# Changing a minibinder against a bacterial stress responsive protein

The target was a bacterial stress responsive protein, or possibly one domain of it. Its site consisted of β-strands and adjoining loops, with aliphatic and aromatic side chains among several polar and charged ones.

Target sequence: MLKHIVLWKIKNEFQGVPKYQLIQEFKEKLERLPELISDIIHLQVFVNFEGEGEQFCDICLFSIHADRDSLKRYDAHPEHQKVLSFAKNIVTERRVVDALS

Starting binder, a helical design of 67 residues: SNKEERNQFILNIMEIILDILVENPDLSKEYRQFLLAILQKVYRIAEESGDPELMEKIYELIKRKLS

Folding the sequences together gives this model.
Amino acid sequence: MLKHIVLWKIKNEFQGVPKYQLIQEFKEKLERLPELISDIIHLQVFVNFEGEGEQFCDICLFSIHADRDSLKRYDAHPEHQKVLSFAKNIVTERRVVDALS
Amino acid sequence: SNKEERNQFILNIMEIILDILVENPDLSKEYRQFLLAILQKVYRIAEESGDPELMEKIYELIKRKLS
């Protein structure tokens, strides 16, 4: 199986919406993906509510896919692309780690 | 509480990264260095929190994964 980790930093504010609310909206959109995309075996979202000091990320996605081709289908899926379109408005940094296990 | 949520976030990220490192000894140098850098940053955040119970949980996690 392929483990997929994505780490994001989120803007402090976007169009009057505070960071906390942006993170919650993003989390909710990500958590709906397993019911919409069959290539997701498992998906968890982790949120860092106390972003002080040397914070390296605000929100993390952990997902499991069958293989690299399944991950590619997930990546290209229209529902995933909708979430990415939302995310590009609020994300300041994105880092990805993929590992077979 | 926000403290409990922060602590759970730290422990979850460290566990995932440790599992990847242990299960994939053949990771590229670049990916391994990236994962180690995240572990270091997360550990530093935990250390700066001044929460001895969190630090004990981190030590037990590392010990369990590397044994």
């Amino acid at each position: 199986m392929l483990k997929h980790i994505v780490l994001w930093k989120i803007k402090n504010e976007f169009q009057g919406v505070p960071k906390y609310q942006l993170i919650q909206e993003f989390k909710e959109k990500l958590e709906r993906l397993p019911e919409l995309i069959s290539d997701i075996i498992h998906l968890q979202v982790f949120v860092n509510f106390e972003g002080e000091g040397e914070q390296f990320c605000d929100i993390c996605l952990f997902s499991i896919h069958a293989d690299r081709d399944s991950l590619k289908r997930y990546d290209a899926h229209p529902e995933h692309q909708k979430v990415l379109s939302f995310a590009k408005n609020i994300v300041t940094e994105r880092r990805v780690v993929d590992a077979l296990s | 509480s926000n403290k409990e949520e922060r602590n759970q976030f730290i422990l979850n990220i460290m566990e995932i990264i440790l599992d990847i490192l242990v299960e994939n000894p053949d990771l590229s140098k670049e990916y391994r260095q990236f994962l180690l850098a995240i572990l270091q940053k997360v550990y530093r955040i935990a250390e700066e929190s001044g929460d001895p119970e969190l630090m004990e949980k981190i030590y037990e996690l590392i010990k369990r994964k590397l044994s």

Structures came from modelling, and effects on binding were predicted from those modelled interfaces rather than measured. The starting binder could not be placed reliably on the target. It served as the first lead, and each candidate was made from, and compared with, the current lead.

1. With E5Q, I17V and I38V, predicted affinity was higher, and this candidate became the current lead. The binder now had a defined position, with Gln5 in its first helix against target Phe49 and Val38 in its second against target Phe56. Binder Val17 made no consistent contact. Removing a charge beside an aromatic ring may have helped, but the three changes were not separated.

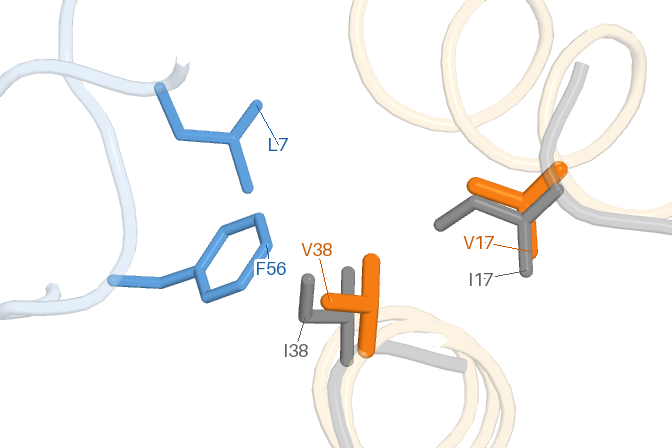
Changes I38V and I17V are shown with target Leu7 and Phe56, with old side chains in gray, new ones in orange and target residues in blue. Only one of the repeated predictions is pictured each time, with dashes for its possible hydrogen bonds; the description keeps to bonds found in a majority of the models.

2. Changes I13V, E23W and L35E were predicted to destabilize the complex greatly. In the current lead, Ile13 rested on target Cys60, Glu23 formed a salt bridge with target Lys3, and Leu35 lay against target Val97. The candidate had no dependable placement, plausibly because it shortened one hydrophobic side chain, charged another and removed the ion pair all at once.

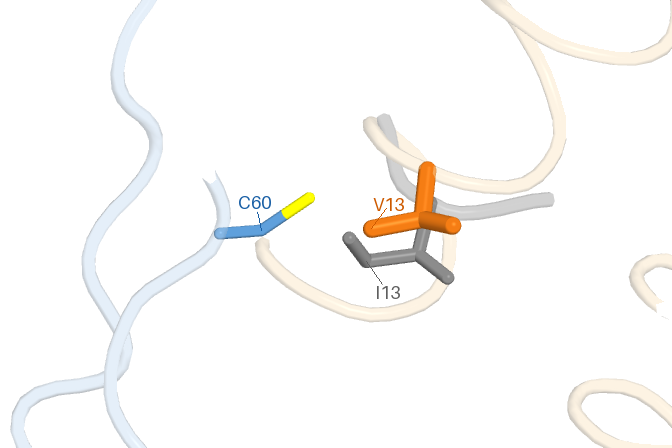
Change I13V is shown beside target Cys60.

3. The combination F9H, N12K and I45Q gave much lower predicted affinity. Binder Phe9 had nestled against target Phe46, Val47, Asn48 and Cys57, while binder Asn12 met Phe46 and binder Ile45 grazed the target's Glu52 and Phe56. The modelled arrangement became uncertain. Added polarity and charge probably suited this aromatic patch poorly.

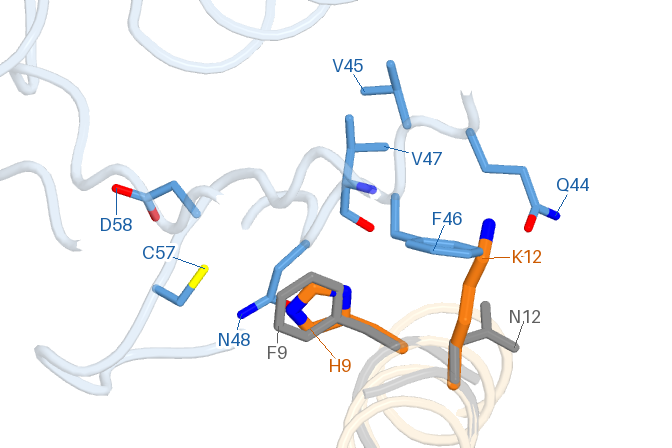
Changes F9H and N12K are laid onto the earlier design's pose, near target Phe46, Val47, Asn48 and Cys57.

4. For R6H, F9W and F34Y, predicted affinity was far lower. Binder Arg6 had only brushed the target, but Phe9 occupied the patch around target Phe46, and Phe34 in the second helix contacted target Leu7, Arg95 and Val97. No reliable complex emerged. A larger ring at position 9 or a hydroxyl at 34 may have been hard to accommodate.

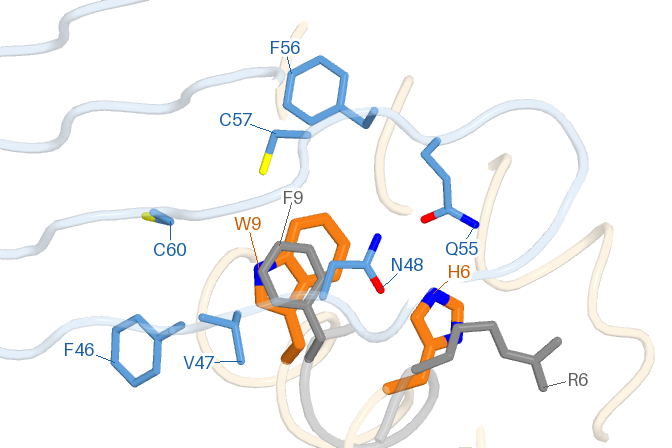
Changes F9W and R6H appear with target residues including Phe46, Asn48, Phe56 and Cys57.

5. The single change I16V lowered predicted affinity. In the first helix, Val16 still reached the same target residues as Ile16, namely Ile5, Phe46 and Phe62. Valine is one carbon smaller, so it presumably filled this hydrophobic space less completely.

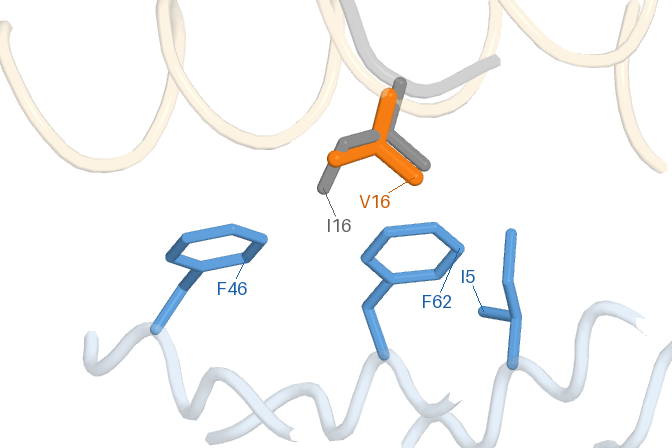
Change I16V is shown with target Ile5, Phe46 and Phe62.

6. Together, K41E and I45A were predicted to destabilize the complex. From the second helix, Lys41 had leaned on target Phe56, and Ile45 had lightly touched target Glu52 and Phe56. The candidate's position was uncertain. Less hydrocarbon over the ring, or a new negative charge near an acidic target loop, could have been responsible.

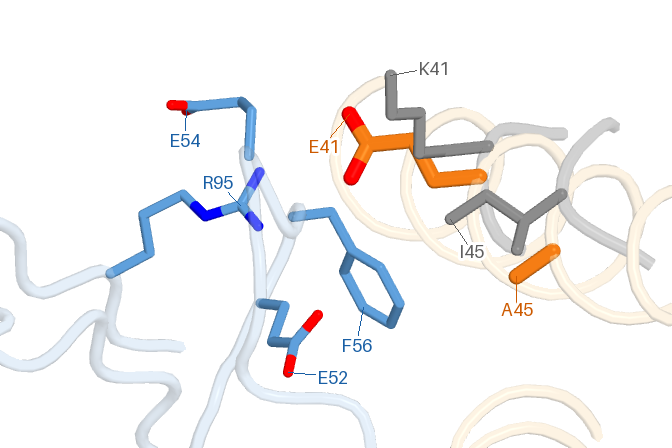
Changes K41E and I45A appear with target Glu52, Glu54, Phe56 and Arg95.

7. With V42F, predicted affinity was lower. Val42 in the second helix had sat against target Phe56, whereas the larger Phe42 only skimmed that residue and Cys57. Binder Ile13 gained contact with target Phe46, but binder Leu27 lost target Ala99. The ring apparently fitted less well than the compact valine.

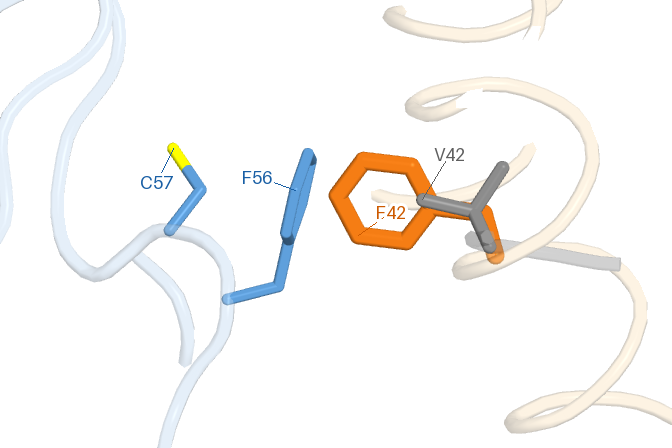
Change V42F is shown beside target Phe56 and Cys57.

8. On its own, F34H was predicted to destabilize the complex severely. Binder Phe34 had lain against target Leu7, Arg95 and Val97, and with histidine there the binder could no longer be placed with confidence. The smaller, more polar ring was probably a poor partner for the aliphatic surface of these strands.

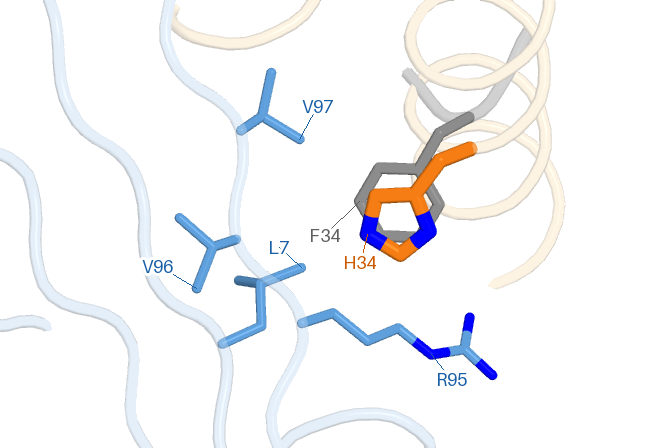
Change F34H appears with target Leu7, Arg95, Val96 and Val97.

9. The pair N2D and Q5R led to lower predicted affinity. Near the start of the first helix, Asn2 had just reached target Glu50, and Gln5 had rested on target Phe49. The candidate lacked a clear placement. Repulsion between binder Asp2 and target Glu50 was one possible cause, and disturbed contact with Phe49 another.

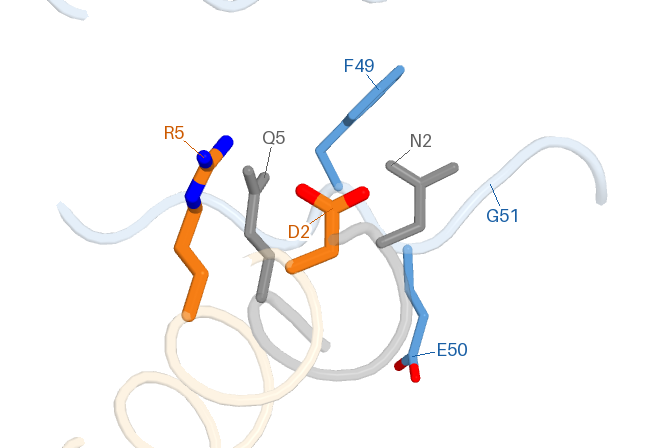
Changes Q5R and N2D are shown with target Phe49, Glu50 and Gly51.

10. With E15D and N24S, predicted affinity was much higher, and both changes were carried forward in the current lead. In the binder's loop, Asn24 had only grazed target Ala99, Leu100 and Ser101, whereas Ser24 formed a hydrogen bond to the backbone of Leu100. Binder Ile20 also gained contact with target Ala99. Position 15 had no regular partner before or after, so the short hydroxyl side chain was the likelier contributor, although it was not tested alone.

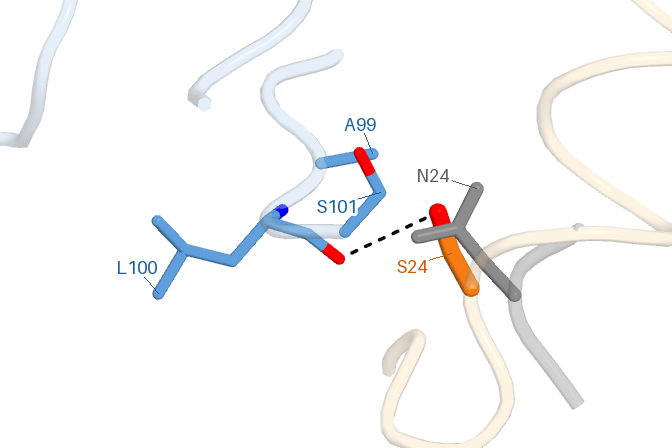
Change N24S appears beside target Ala99, Leu100 and Ser101.

11. Change F9Y was predicted to destabilize the complex greatly. Binder Tyr9 kept contact with target Phe46, Val47 and Asn48 and made a hydrogen bond to the backbone of target Cys57. However, binder Gln5 lost target Phe49, and binder Ile20 lost target Ala99. Accommodating the hydroxyl seemed to cost more in packing than the new bond returned.

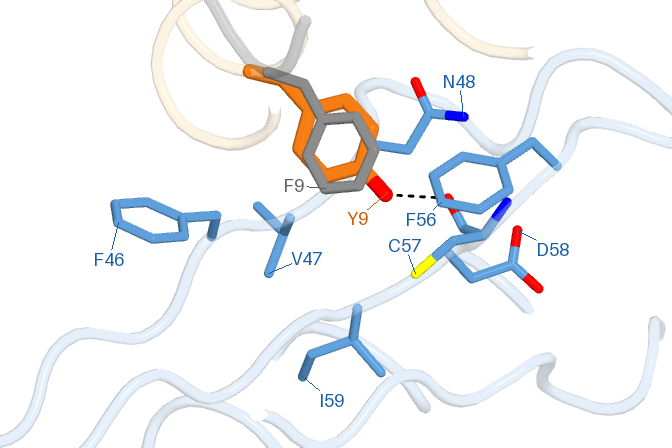
Change F9Y is shown with target residues including Phe46, Val47, Asn48 and Cys57.

12. After R6Q, predicted affinity was about the same, and the current lead was kept. Both arginine and glutamine at this first-helix position made only glancing contact with target Asn48 and Phe49, which suggested that the positive charge contributed little.

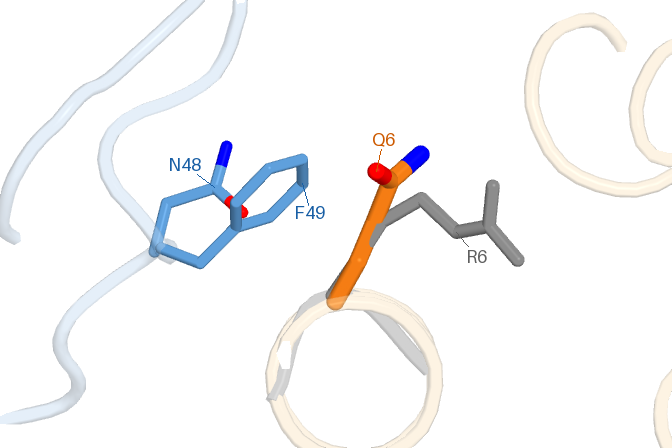
Change R6Q appears with target Asn48 and Phe49.

13. The single change I20V was predicted to stabilize the complex, and this candidate became the current lead. In the first helix, Ile20 had contacted target Lys3, Ile5 and Ala99, while Val20 retained only Lys3. The smaller side chain may have eased crowding, but the contacts alone did not explain the gain.

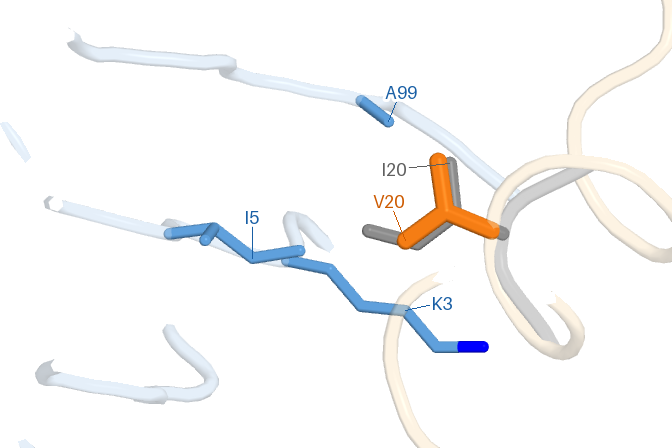
Change I20V is shown with target Lys3, Ile5 and Ala99.

14. Change I16V, now made alongside binder Val20 and Ser24, gave far lower predicted affinity. Val16 kept target Ile5 but exchanged target Phe46 and Phe62 for Lys3, and the binder shifted. Its Phe9 left target Val47, Asn48 and Phe56 and gained Phe49 and Cys60, while its Asn12 reached target Phe62. Shortening side chains on two successive helical turns may have left too little bulk to hold the helix in place.

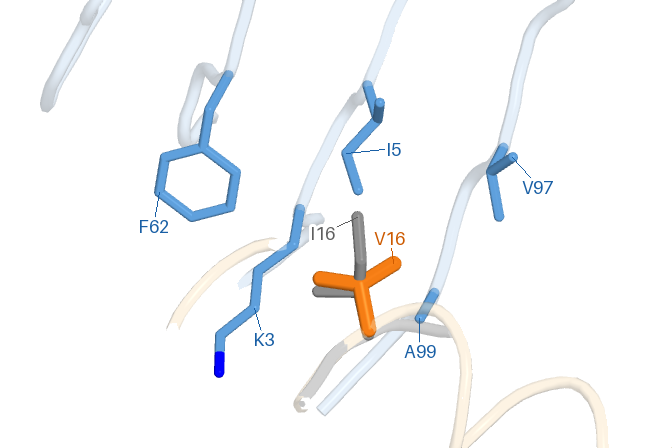
Change I16V appears near target Lys3, Ile5 and Phe62, with the old binder laid onto the new pose.

15. Change Y59N left predicted affinity essentially unaltered and was not retained. Neither side chain at this third-helix position consistently met the target. Elsewhere, target Phe56 gained binder Ile13 and Val38 as partners and lost binder Ile45, with no evident net effect.

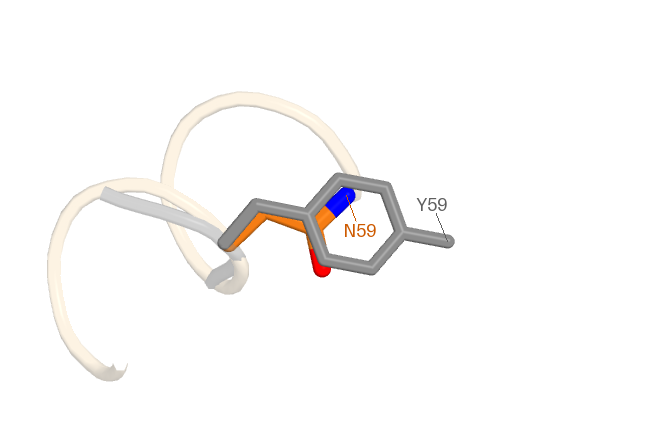
Change Y59N is shown with no target residue close enough to be drawn.

16. With Y31D and K41N, predicted affinity was similar, so the current lead stood. In the second helix, Tyr31 had covered target Val97 and Asp98, while Asp31 kept Val97 and formed a salt bridge with target Arg95. Binder Asn41 met target Phe56 as lysine had, and binder Leu27 lost target Ala99. The new ion pair may have offset the lost packing.

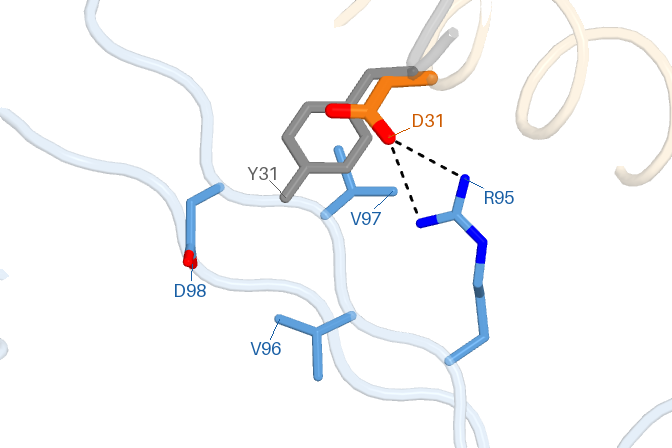
Change Y31D appears with target Arg95, Val96, Val97 and Asp98.

17. Changes Q5Y, R6N and S24W were predicted to destabilize the complex strongly. Binder Gln5 had contacted target Phe49, Arg6 had brushed target Asn48, and Ser24 had bonded to the backbone of target Leu100. No trustworthy placement remained. Tryptophan was probably too bulky for the serine's niche, although the other changes could have contributed.

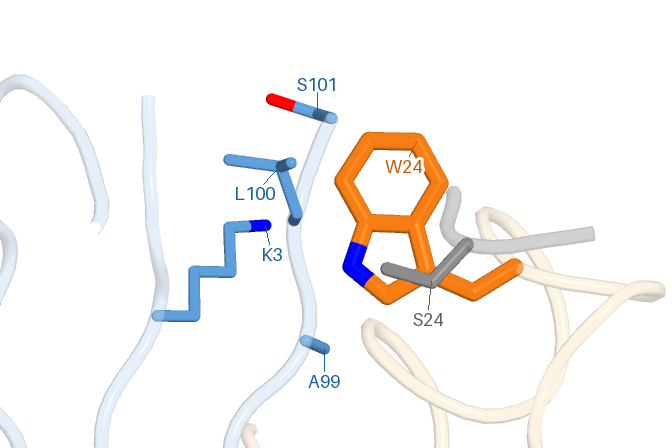
Change S24W is shown with target Lys3, Ala99, Leu100 and Ser101.

18. For N2L with I16V, predicted affinity was much lower. In the current lead Asn2 lay against target Phe49, but Leu2 found no lasting partner. Binder Val16 again met target Lys3 and Ile5 and gave up Phe46 and Phe62. Binder Val38 gained target Phe56, while binder Leu27 lost target Ala99. Candidate 14 suggested that I16V alone could account for a loss this large.

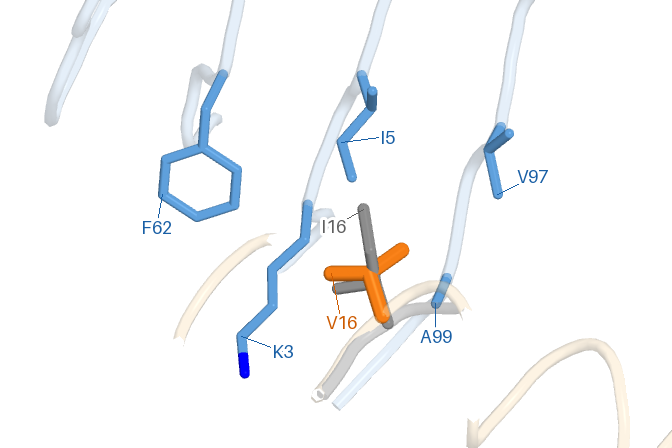
Change I16V is shown near target Lys3, Ile5 and Phe62, with the old binder superimposed on the new pose.

19. The combination K3A, E30G and Y31D made little difference to predicted affinity and was not adopted. Binder position 3 had no consistent contact either way, and Gly30 only grazed target Arg95, where Glu30 had lacked a partner. Binder Asp31 again paired with target Arg95 and kept Val97 but not Asp98, and binder Val38 gained target Phe56. Position 31 seemed able to trade aromatic packing for an ion pair.

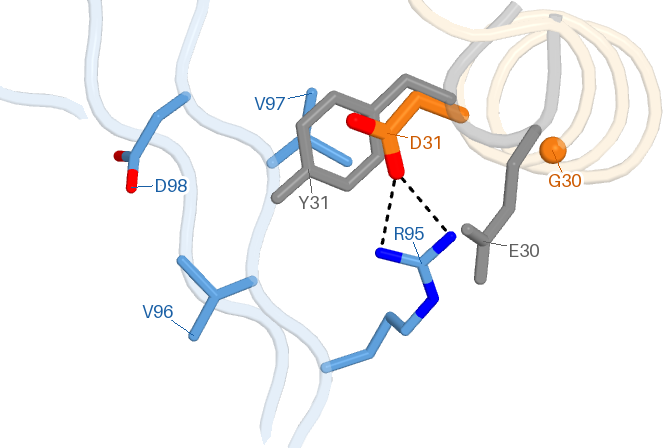
Changes Y31D and E30G appear with target Arg95, Val96, Val97 and Asp98.

The best design overall was candidate 13, which carried E5Q, E15D, I17V, I20V, N24S and I38V. Its interface was modelled with confidence, and its predicted affinity was far higher than that of the starting binder.

Final sequence: SNKEQRNQFILNIMDIVLDVLVESPDLSKEYRQFLLAVLQKVYRIAEESGDPELMEKIYELIKRKLS

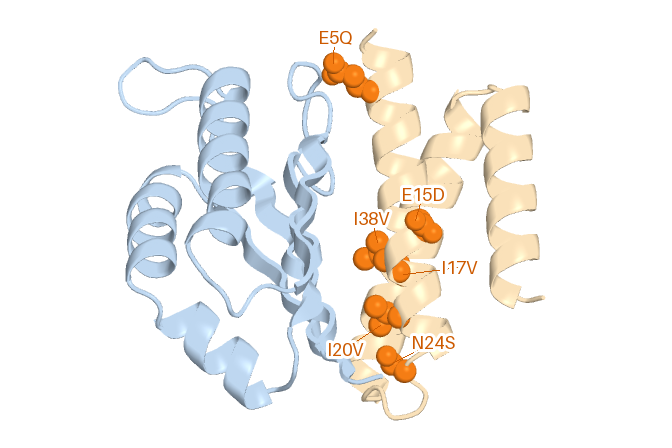
The whole final complex is shown with the target in pale blue, the binder in pale orange and side chains that differ from the start as orange spheres.

The predictions favored two helices presenting closely fitted hydrophobic side chains. Binder Phe9 occupied the patch around target Phe46 and Cys57, Ile16 met target Ile5, Phe46 and Phe62, and Phe34 covered target Leu7, Arg95 and Val97. Single changes supported phenylalanine over tyrosine at 9, isoleucine over valine at 16, and phenylalanine over histidine at 34. Binder Ile13 on target Cys60 and Leu35 on target Val97 extended this surface, while the binder's Lys41, compact Val42 and Ile45 gathered around target Phe56.

Around that core, the favored binder had valine at 20, a small serine at 24 bonded to the backbone of target Leu100, Glu23 paired with target Lys3, and neutral Asn2 and Gln5 beside target Phe49. Of these, only position 20 was tested alone. Binder positions 6, 31, 41 and 59 tolerated glutamine, aspartate, asparagine and asparagine, respectively. The predictions disfavored added polarity in the hydrophobic core, a shorter side chain at 16, and a bulky ring at 42 or, less certainly, at 24. A new hydrogen bond or salt bridge did not raise predicted affinity when packing was lost along with it.